Antibody Fv edits against a NifU N-terminal domain-containing protein

Target, NIF system FeS cluster assembly NifU N-terminal domain-containing protein: MEKGIPSDMYREHILELYKSPSNFGTLKNPSHESTEYNSVCGDEITIQLLIKNKVVKDIKFSGSGCVISTVSASLLTDKIKGMSPEDVKELSNKDILKLLKIKITPARIKCALLSLEAAKKALK

Starting Fv, numbered sequentially along each chain: VH: QVQLVQSGGEVKKPGASVKVSCKASGYTLEDYPLSWVRQAPGQGLEWMGWILPFLGTTKYAQKVQGRVSMTIDTHTSTANMELRSLRSDDTAVYYCAKINGMGSPFNGSYGMAVWGQGTTVTVSS VL: DVVMTQSPLSLPVTLGQPASISCRSSQSLLNGKGFTGLSWFQQRPGQSPRRLIYKISNRASGVPDRFSGSGSGTDFTLKISRVEAEDVGVYYCMQSLQFPWTFGGGTKVEIK

Co-folded model of the target and the binder:
């Protein structure tokens, strides 16, 4: 998909993720939860996790934000499902930016990282 | 601080075109959906359309489809709405509004969080 | 198109008393993913609309706690627990679950 594919085709992939993001919603009885804000533009994201037997059994995100924050959260929550909490805490900013597979300018980096910050804070 | 500042009012004749501008500050304009809404004198609010410039996506209300163009100028952080072939029933205040919702165009759950001050367009012979 | 019907169209109220505005949609606004696209806006005389409530019952930042939203499915309500002079204006509900996004006809709140 990524290799040899024009950027316009990846832009269509981003649009599909924005239109129907994975794990978008709320959990009824989460074991862990955090809401993070980008106070500059008013973005907010809530991450809810259900951790059982040291595994992330389920994860949902909700909130308001830009295209980048929405797509980042969708990709991140797919990656986190099935991980241990310890492995989630070790995810780096680079790991999330790599998931997006587009160039994230300095102006957009806060949007790209908002969901990771929320996930890590939920596990504290 | 997120802010949308619109161009000044205009008086037009039927058949002409109008371009209403909406300058954004405090956020990256092209990364968020922007909606245009109008309000005829003494009437309610009418959604005209929606643009997400980063993804090149627009949606227009059927009533204005074919007569409206919504665009972005990233160098000036300005959104533009052009309405062509004006009629007297296009007389209205035109608003731009930033959308903060996540997900698909159908997940506009957060609605229109920040609104411009409005631009009065009067169409009269 | 989803038709949004508000009632009453005009609502004269006494200061300090509660007010209730109804909004009905022609189709369910329940999203299978746990979201709803029902918002409430206030438009004071001569001003732009201001978001009051999103997702049926979530108060927007800076909105006083005397405003509350409730409802589900096709029936939604905005309540003002104690009307103040600054609450005069027109209130609109809006659905944003599907295009075109549509508003209710508005409810004009005024002081008796």

All structures are computer models, and all binding effects are predicted from them rather than measured.

The first mutant changes heavy-chain Leu55 to Val in CDR-H2, where leucine rests against target Ile14, Leu15 and Val67. The edit is predicted to be helpful and is carried forward. Valine keeps Ile14 and Leu15 and trades Val67 for Arg11, while heavy-chain Phe54 gains contact with Ile14. A shorter nonpolar side chain probably lets the loop settle against this target helix.

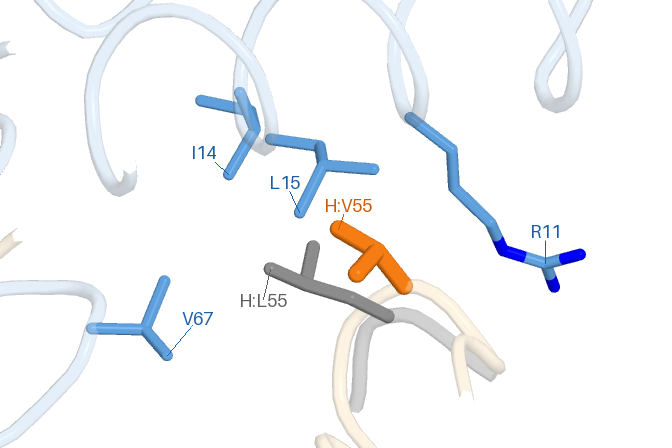
Heavy-chain Leu55 to Val beside target Arg11, Ile14, Leu15 and Val67, with the old side chain gray, the new one orange and target residues blue. Each close-up shows one of several predicted models, with close polar atoms joined by dashes; the discussion ignores those that don't recur across predictions.

In CDR-H3, heavy-chain Phe106, which has no steady target contact, is changed to Asn. This is predicted to be harmless but offers no gain, so phenylalanine stays. Asparagine also fails to engage the target, which may explain the indifference.

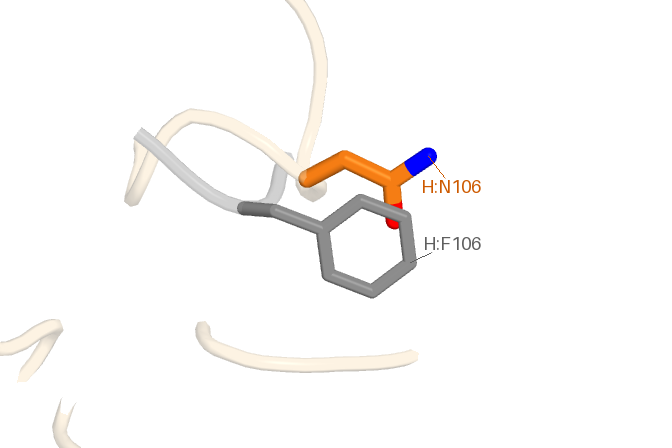
Heavy-chain Phe106 to Asn, with no target residue close enough to draw.

Heavy-chain Asn100 to His alters a CDR-H3 residue that grazes target Cys41, Asp43, Ser64 and Gly65. The result is computed to be unfavorable. Histidine lies against target Gly42 instead, suggesting that its ring fits poorly in the space asparagine occupies.

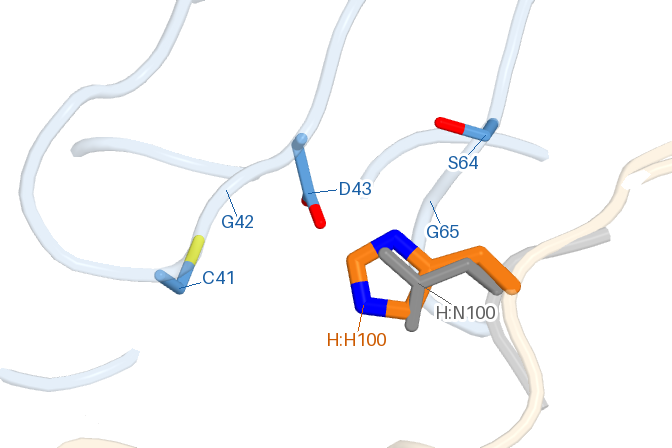
Heavy-chain Asn100 to His near target Cys41, Gly42, Asp43, Ser64 and Gly65.

Light-chain Trp101 to Tyr replaces a CDR-L3 residue with no consistent target contact. Predicted to be helpful, the edit joins the current lead. Tyrosine makes no steady contact either, so the contacts do not explain the gain.

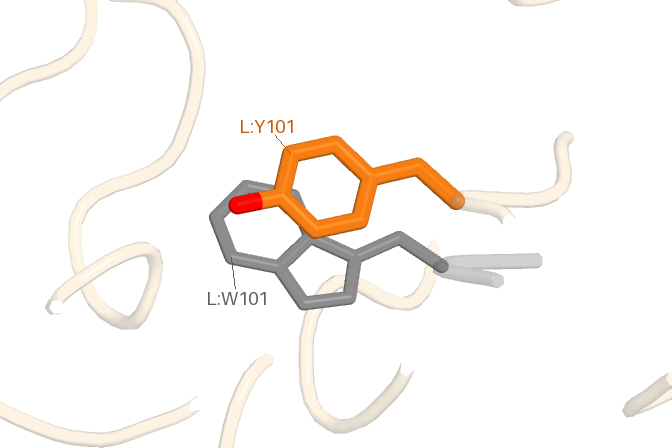
Light-chain Trp101 to Tyr, with no target residue within drawing range.

Heavy-chain Phe106 to Asn is tried on this new background, where phenylalanine leans on target Lys19. Here it is predicted to be harmful. Asparagine has no steady partner, and the likely cost is the lost packing between the ring and the lysine.

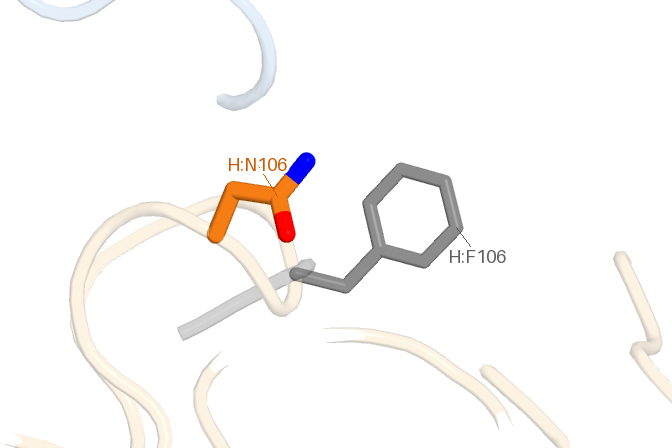
Heavy-chain Phe106 to Asn, with the old binder laid onto the new pose and no target residue near enough to draw.

Heavy-chain Asp31 to Leu affects CDR-H1, where aspartate forms a salt bridge with target Arg108 and a backbone hydrogen bond with Val67. The edit is computed to be favorable and is kept. Leucine preserves the backbone bond and packs against Cys66 and Arg108, and heavy-chain Phe54 also meets Arg108. Nonpolar packing apparently outweighs the salt bridge, perhaps because a carboxylate is costly to strip of water here.

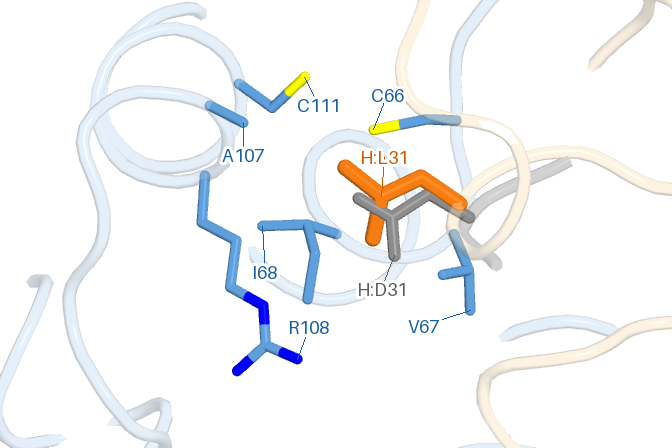
Heavy-chain Asp31 to Leu among target Cys66, Val67, Ile68, Ala107, Arg108 and Cys111.

The next mutant changes heavy-chain Ser104 to Pro in CDR-H3, where serine only brushes target Tyr18 and Lys19. It is predicted to be harmful. Proline reaches target Phe24, and heavy-chain Met102 gains Ser69 and a backbone bond to Gly63 while losing Thr70. Heavy-chain Asn107, however, loses its hydrogen bond to the Tyr18 backbone. The rigid proline may impose a shape that the rest of this loop accommodates poorly.

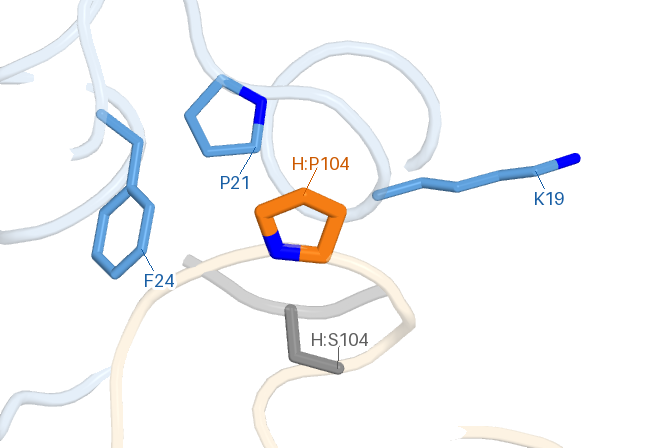
Heavy-chain Ser104 to Pro near target Lys19, Pro21 and Phe24.

Heavy-chain Pro105 to Ile replaces the neighboring residue, which lightly touches target Lys19. The change is computed to be unfavorable. Isoleucine packs against Tyr18 and Lys19, but heavy-chain Gly101 loses its hydrogen bond to target Ser64, and heavy-chain Asn107 loses its backbone-directed bond and packing with Tyr18. Proline probably contributes more by shaping the loop than isoleucine does by contact.

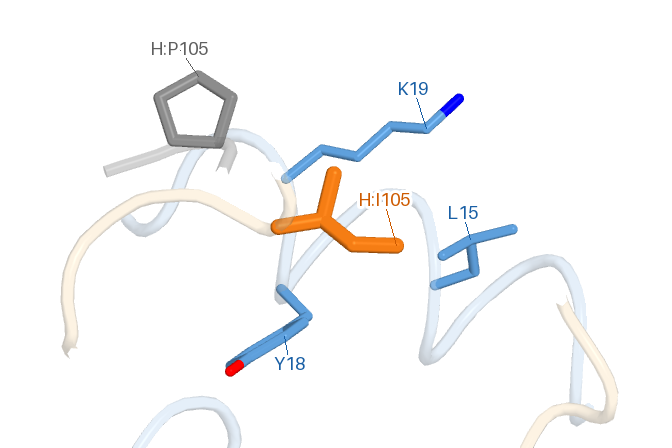
Heavy-chain Pro105 to Ile beside target Leu15, Tyr18 and Lys19.

A double mutant combines heavy-chain Leu31 to Arg with heavy-chain Leu52 to Phe. Leu31 contacts target Cys66 and Arg108 and bonds to the Val67 backbone, while Leu52, in CDR-H2, sits against Tyr18 and Val67. The pair is predicted to be very harmful, and the model finds no reliable binding arrangement. Repulsion from Arg108 and crowding at position 52 are both plausible, but this mutant cannot separate them.

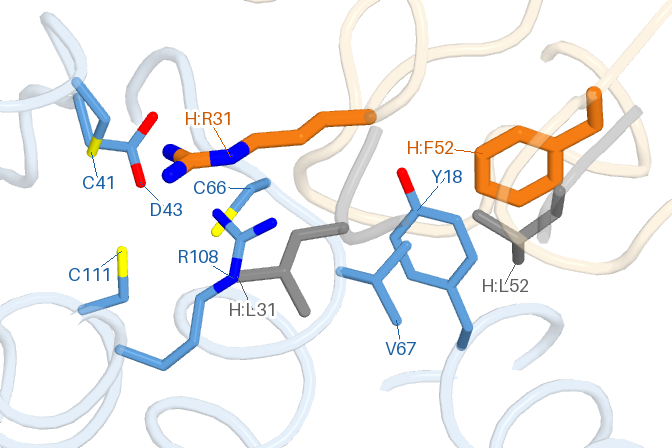
Heavy-chain Leu31 to Arg and Leu52 to Phe, with target Tyr18, Cys41, Asp43, Cys66, Val67, Arg108 and Cys111.

Heavy-chain Gly101 to Arg adds a side chain to a CDR-H3 residue whose backbone hydrogen-bonds to target Ser64 and Gly65. This is computed to be strongly unfavorable. The binder shifts, arginine lies against target Phe24, and heavy-chain Met102 leaves Phe24, Phe61 and Gly63 for Tyr18. Heavy-chain Phe54 picks up target Ile102. The close backbone approach probably leaves no room for a long side chain.

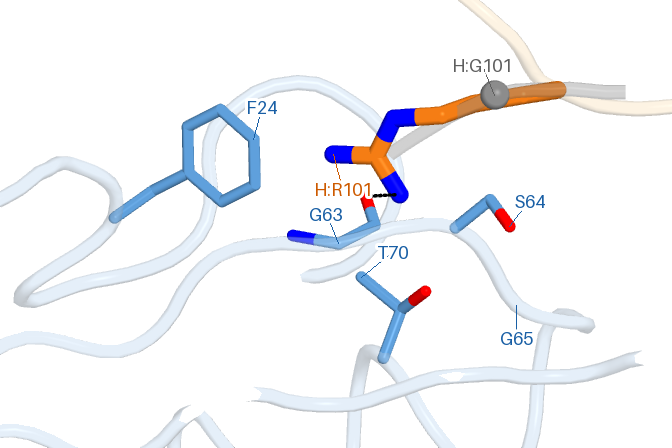
Heavy-chain Gly101 to Arg near target Phe24, Gly63, Ser64, Gly65 and Thr70.

Heavy-chain Leu52 to Trp is a single edit to the leucine that meets target Tyr18 and Val67. The mutant is predicted to be very harmful, and its placement on the target is uncertain. Together with the phenylalanine-containing double mutant, this suggests a space too tight for an aromatic ring.

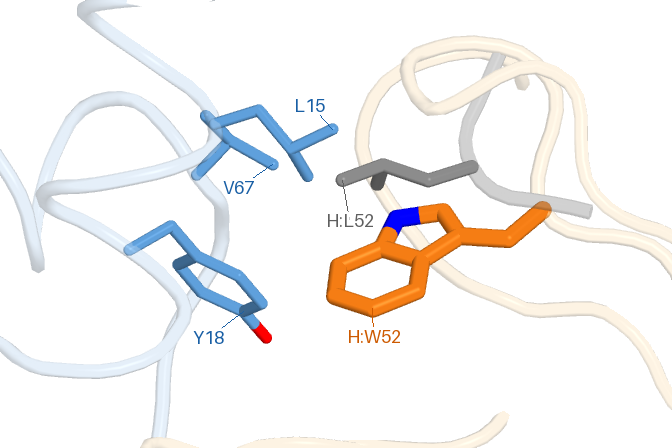
Heavy-chain Leu52 to Trp beside target Leu15, Tyr18 and Val67.

Heavy-chain Val55, which contacts target Arg11 and Leu15 in the current lead, is changed to Glu. The effect is computed to be strongly unfavorable. Glutamate keeps only Leu15 and forms no salt bridge with Arg11. Heavy-chain Phe54 loses target Ile68 and Arg108, and heavy-chain Pro33 loses Tyr18, although heavy-chain Met102 gains Ser69. A charge on this largely nonpolar helix face probably unsettles the surrounding packing.

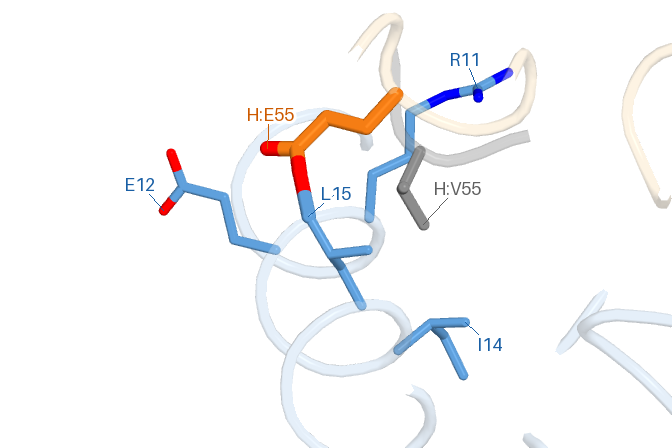
Heavy-chain Val55 to Glu beside target Arg11, Glu12, Ile14 and Leu15.

Another double mutant pairs heavy-chain Ser104 to Pro with heavy-chain Asn107 to Gly. Serine skims target Tyr18 and Lys19, whereas asparagine packs against Tyr18 and hydrogen-bonds to it, including to its backbone. The combination is predicted to be helpful and becomes the current lead. Proline rests on target Pro21 and Phe24, and glycine retains only slight contact with Tyr18. Heavy-chain Asn100 and Met102 gain backbone bonds to target Gly65 and Gly63, respectively, while the heavy-chain Gly101 bond to Ser64 and Val55 contact with Leu15 disappear. Because proline alone is computed to be unfavorable, glycine may supply the flexibility needed to accommodate it, though glycine is not tested alone.

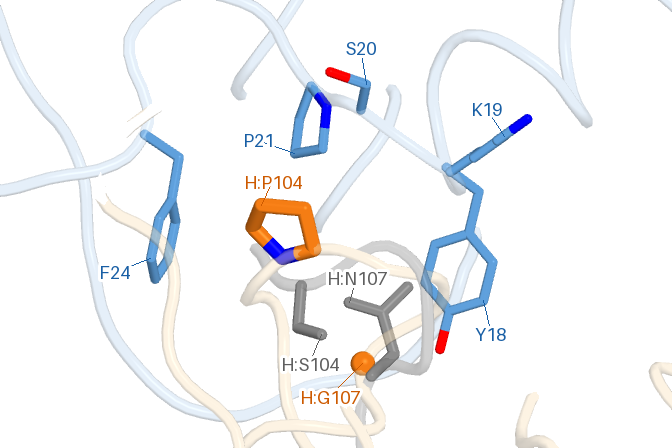
Heavy-chain Ser104 to Pro and Asn107 to Gly, with target Tyr18, Lys19, Ser20, Pro21 and Phe24.

Heavy-chain Phe106 to Asn is tried in this remodeled loop, where phenylalanine packs against target Leu15, Tyr18 and Lys19 and its backbone hydrogen-bonds to Tyr18. The edit is now predicted to be very harmful. Asparagine merely grazes Lys19, and the bond between heavy-chain Asn100 and target Gly65 is lost. New contacts from heavy-chain Val55 to target Leu15 and light-chain Lys33 to target Phe24 evidently do not compensate. Across the three backgrounds, the penalty appears to grow with how fully the ring engages the target.

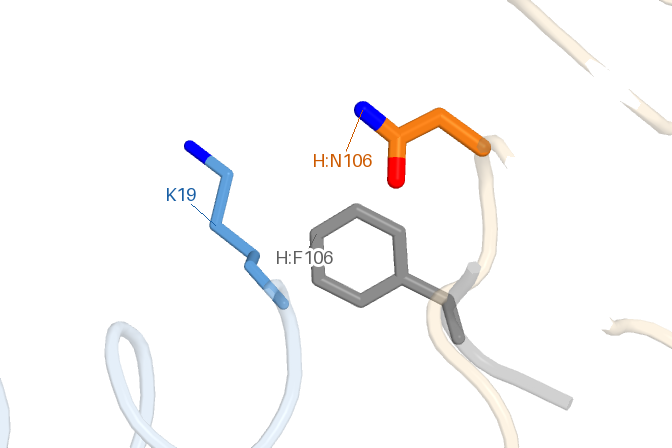
Heavy-chain Phe106 to Asn near target Lys19, with the old binder laid onto the new pose.

The best design carries heavy-chain Asp31 to Leu, Leu55 to Val, Ser104 to Pro and Asn107 to Gly, plus light-chain Trp101 to Tyr. It is computed to be far more favorable than the start, with a confidently modeled interface.

Final Fv: VH: QVQLVQSGGEVKKPGASVKVSCKASGYTLELYPLSWVRQAPGQGLEWMGWILPFVGTTKYAQKVQGRVSMTIDTHTSTANMELRSLRSDDTAVYYCAKINGMGPPFGGSYGMAVWGQGTTVTVSS VL: DVVMTQSPLSLPVTLGQPASISCRSSQSLLNGKGFTGLSWFQQRPGQSPRRLIYKISNRASGVPDRFSGSGSGTDFTLKISRVEAEDVGVYYCMQSLQFPYTFGGGTKVEIK

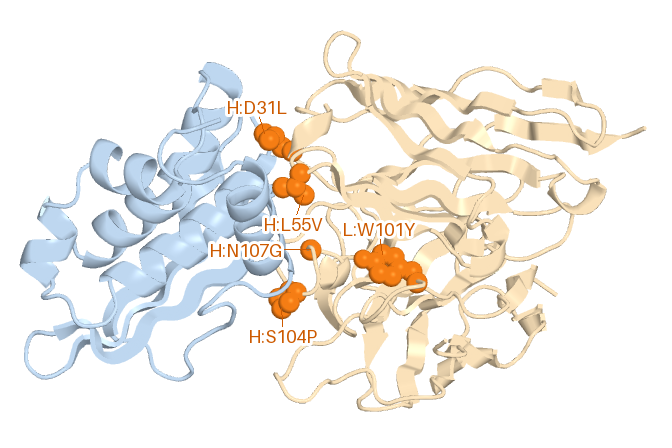
The final complex, with the target pale blue, the binder pale orange and side chains that differ from the start as orange spheres.

Against this target, the predictions favor nonpolar packing around a close backbone fit. The target helix from Arg11 to Lys19 is best met by compact valine at heavy-chain 55, leucine at 52 and phenylalanine at 106. Near target Cys66 to Ile68, leucine at heavy-chain 31 is preferred to aspartate, with heavy-chain Phe54 packing alongside and Glu30 pairing with target Arg108. Heavy-chain Met102, never edited, nestles among target Phe24, Ile45, Phe61 and Thr70, and heavy-chain Tyr32 hydrogen-bonds to target Asp43. In CDR-H3, the models favor Asn100 and Gly101 beside target Gly63 to Gly65, proline at 105, and proline at 104 when accompanied by Gly107. They disfavor aromatic bulk at heavy-chain 52, a negative charge at 55, histidine at 100, arginine at 101, and removing the ring at 106 once it contacts the target.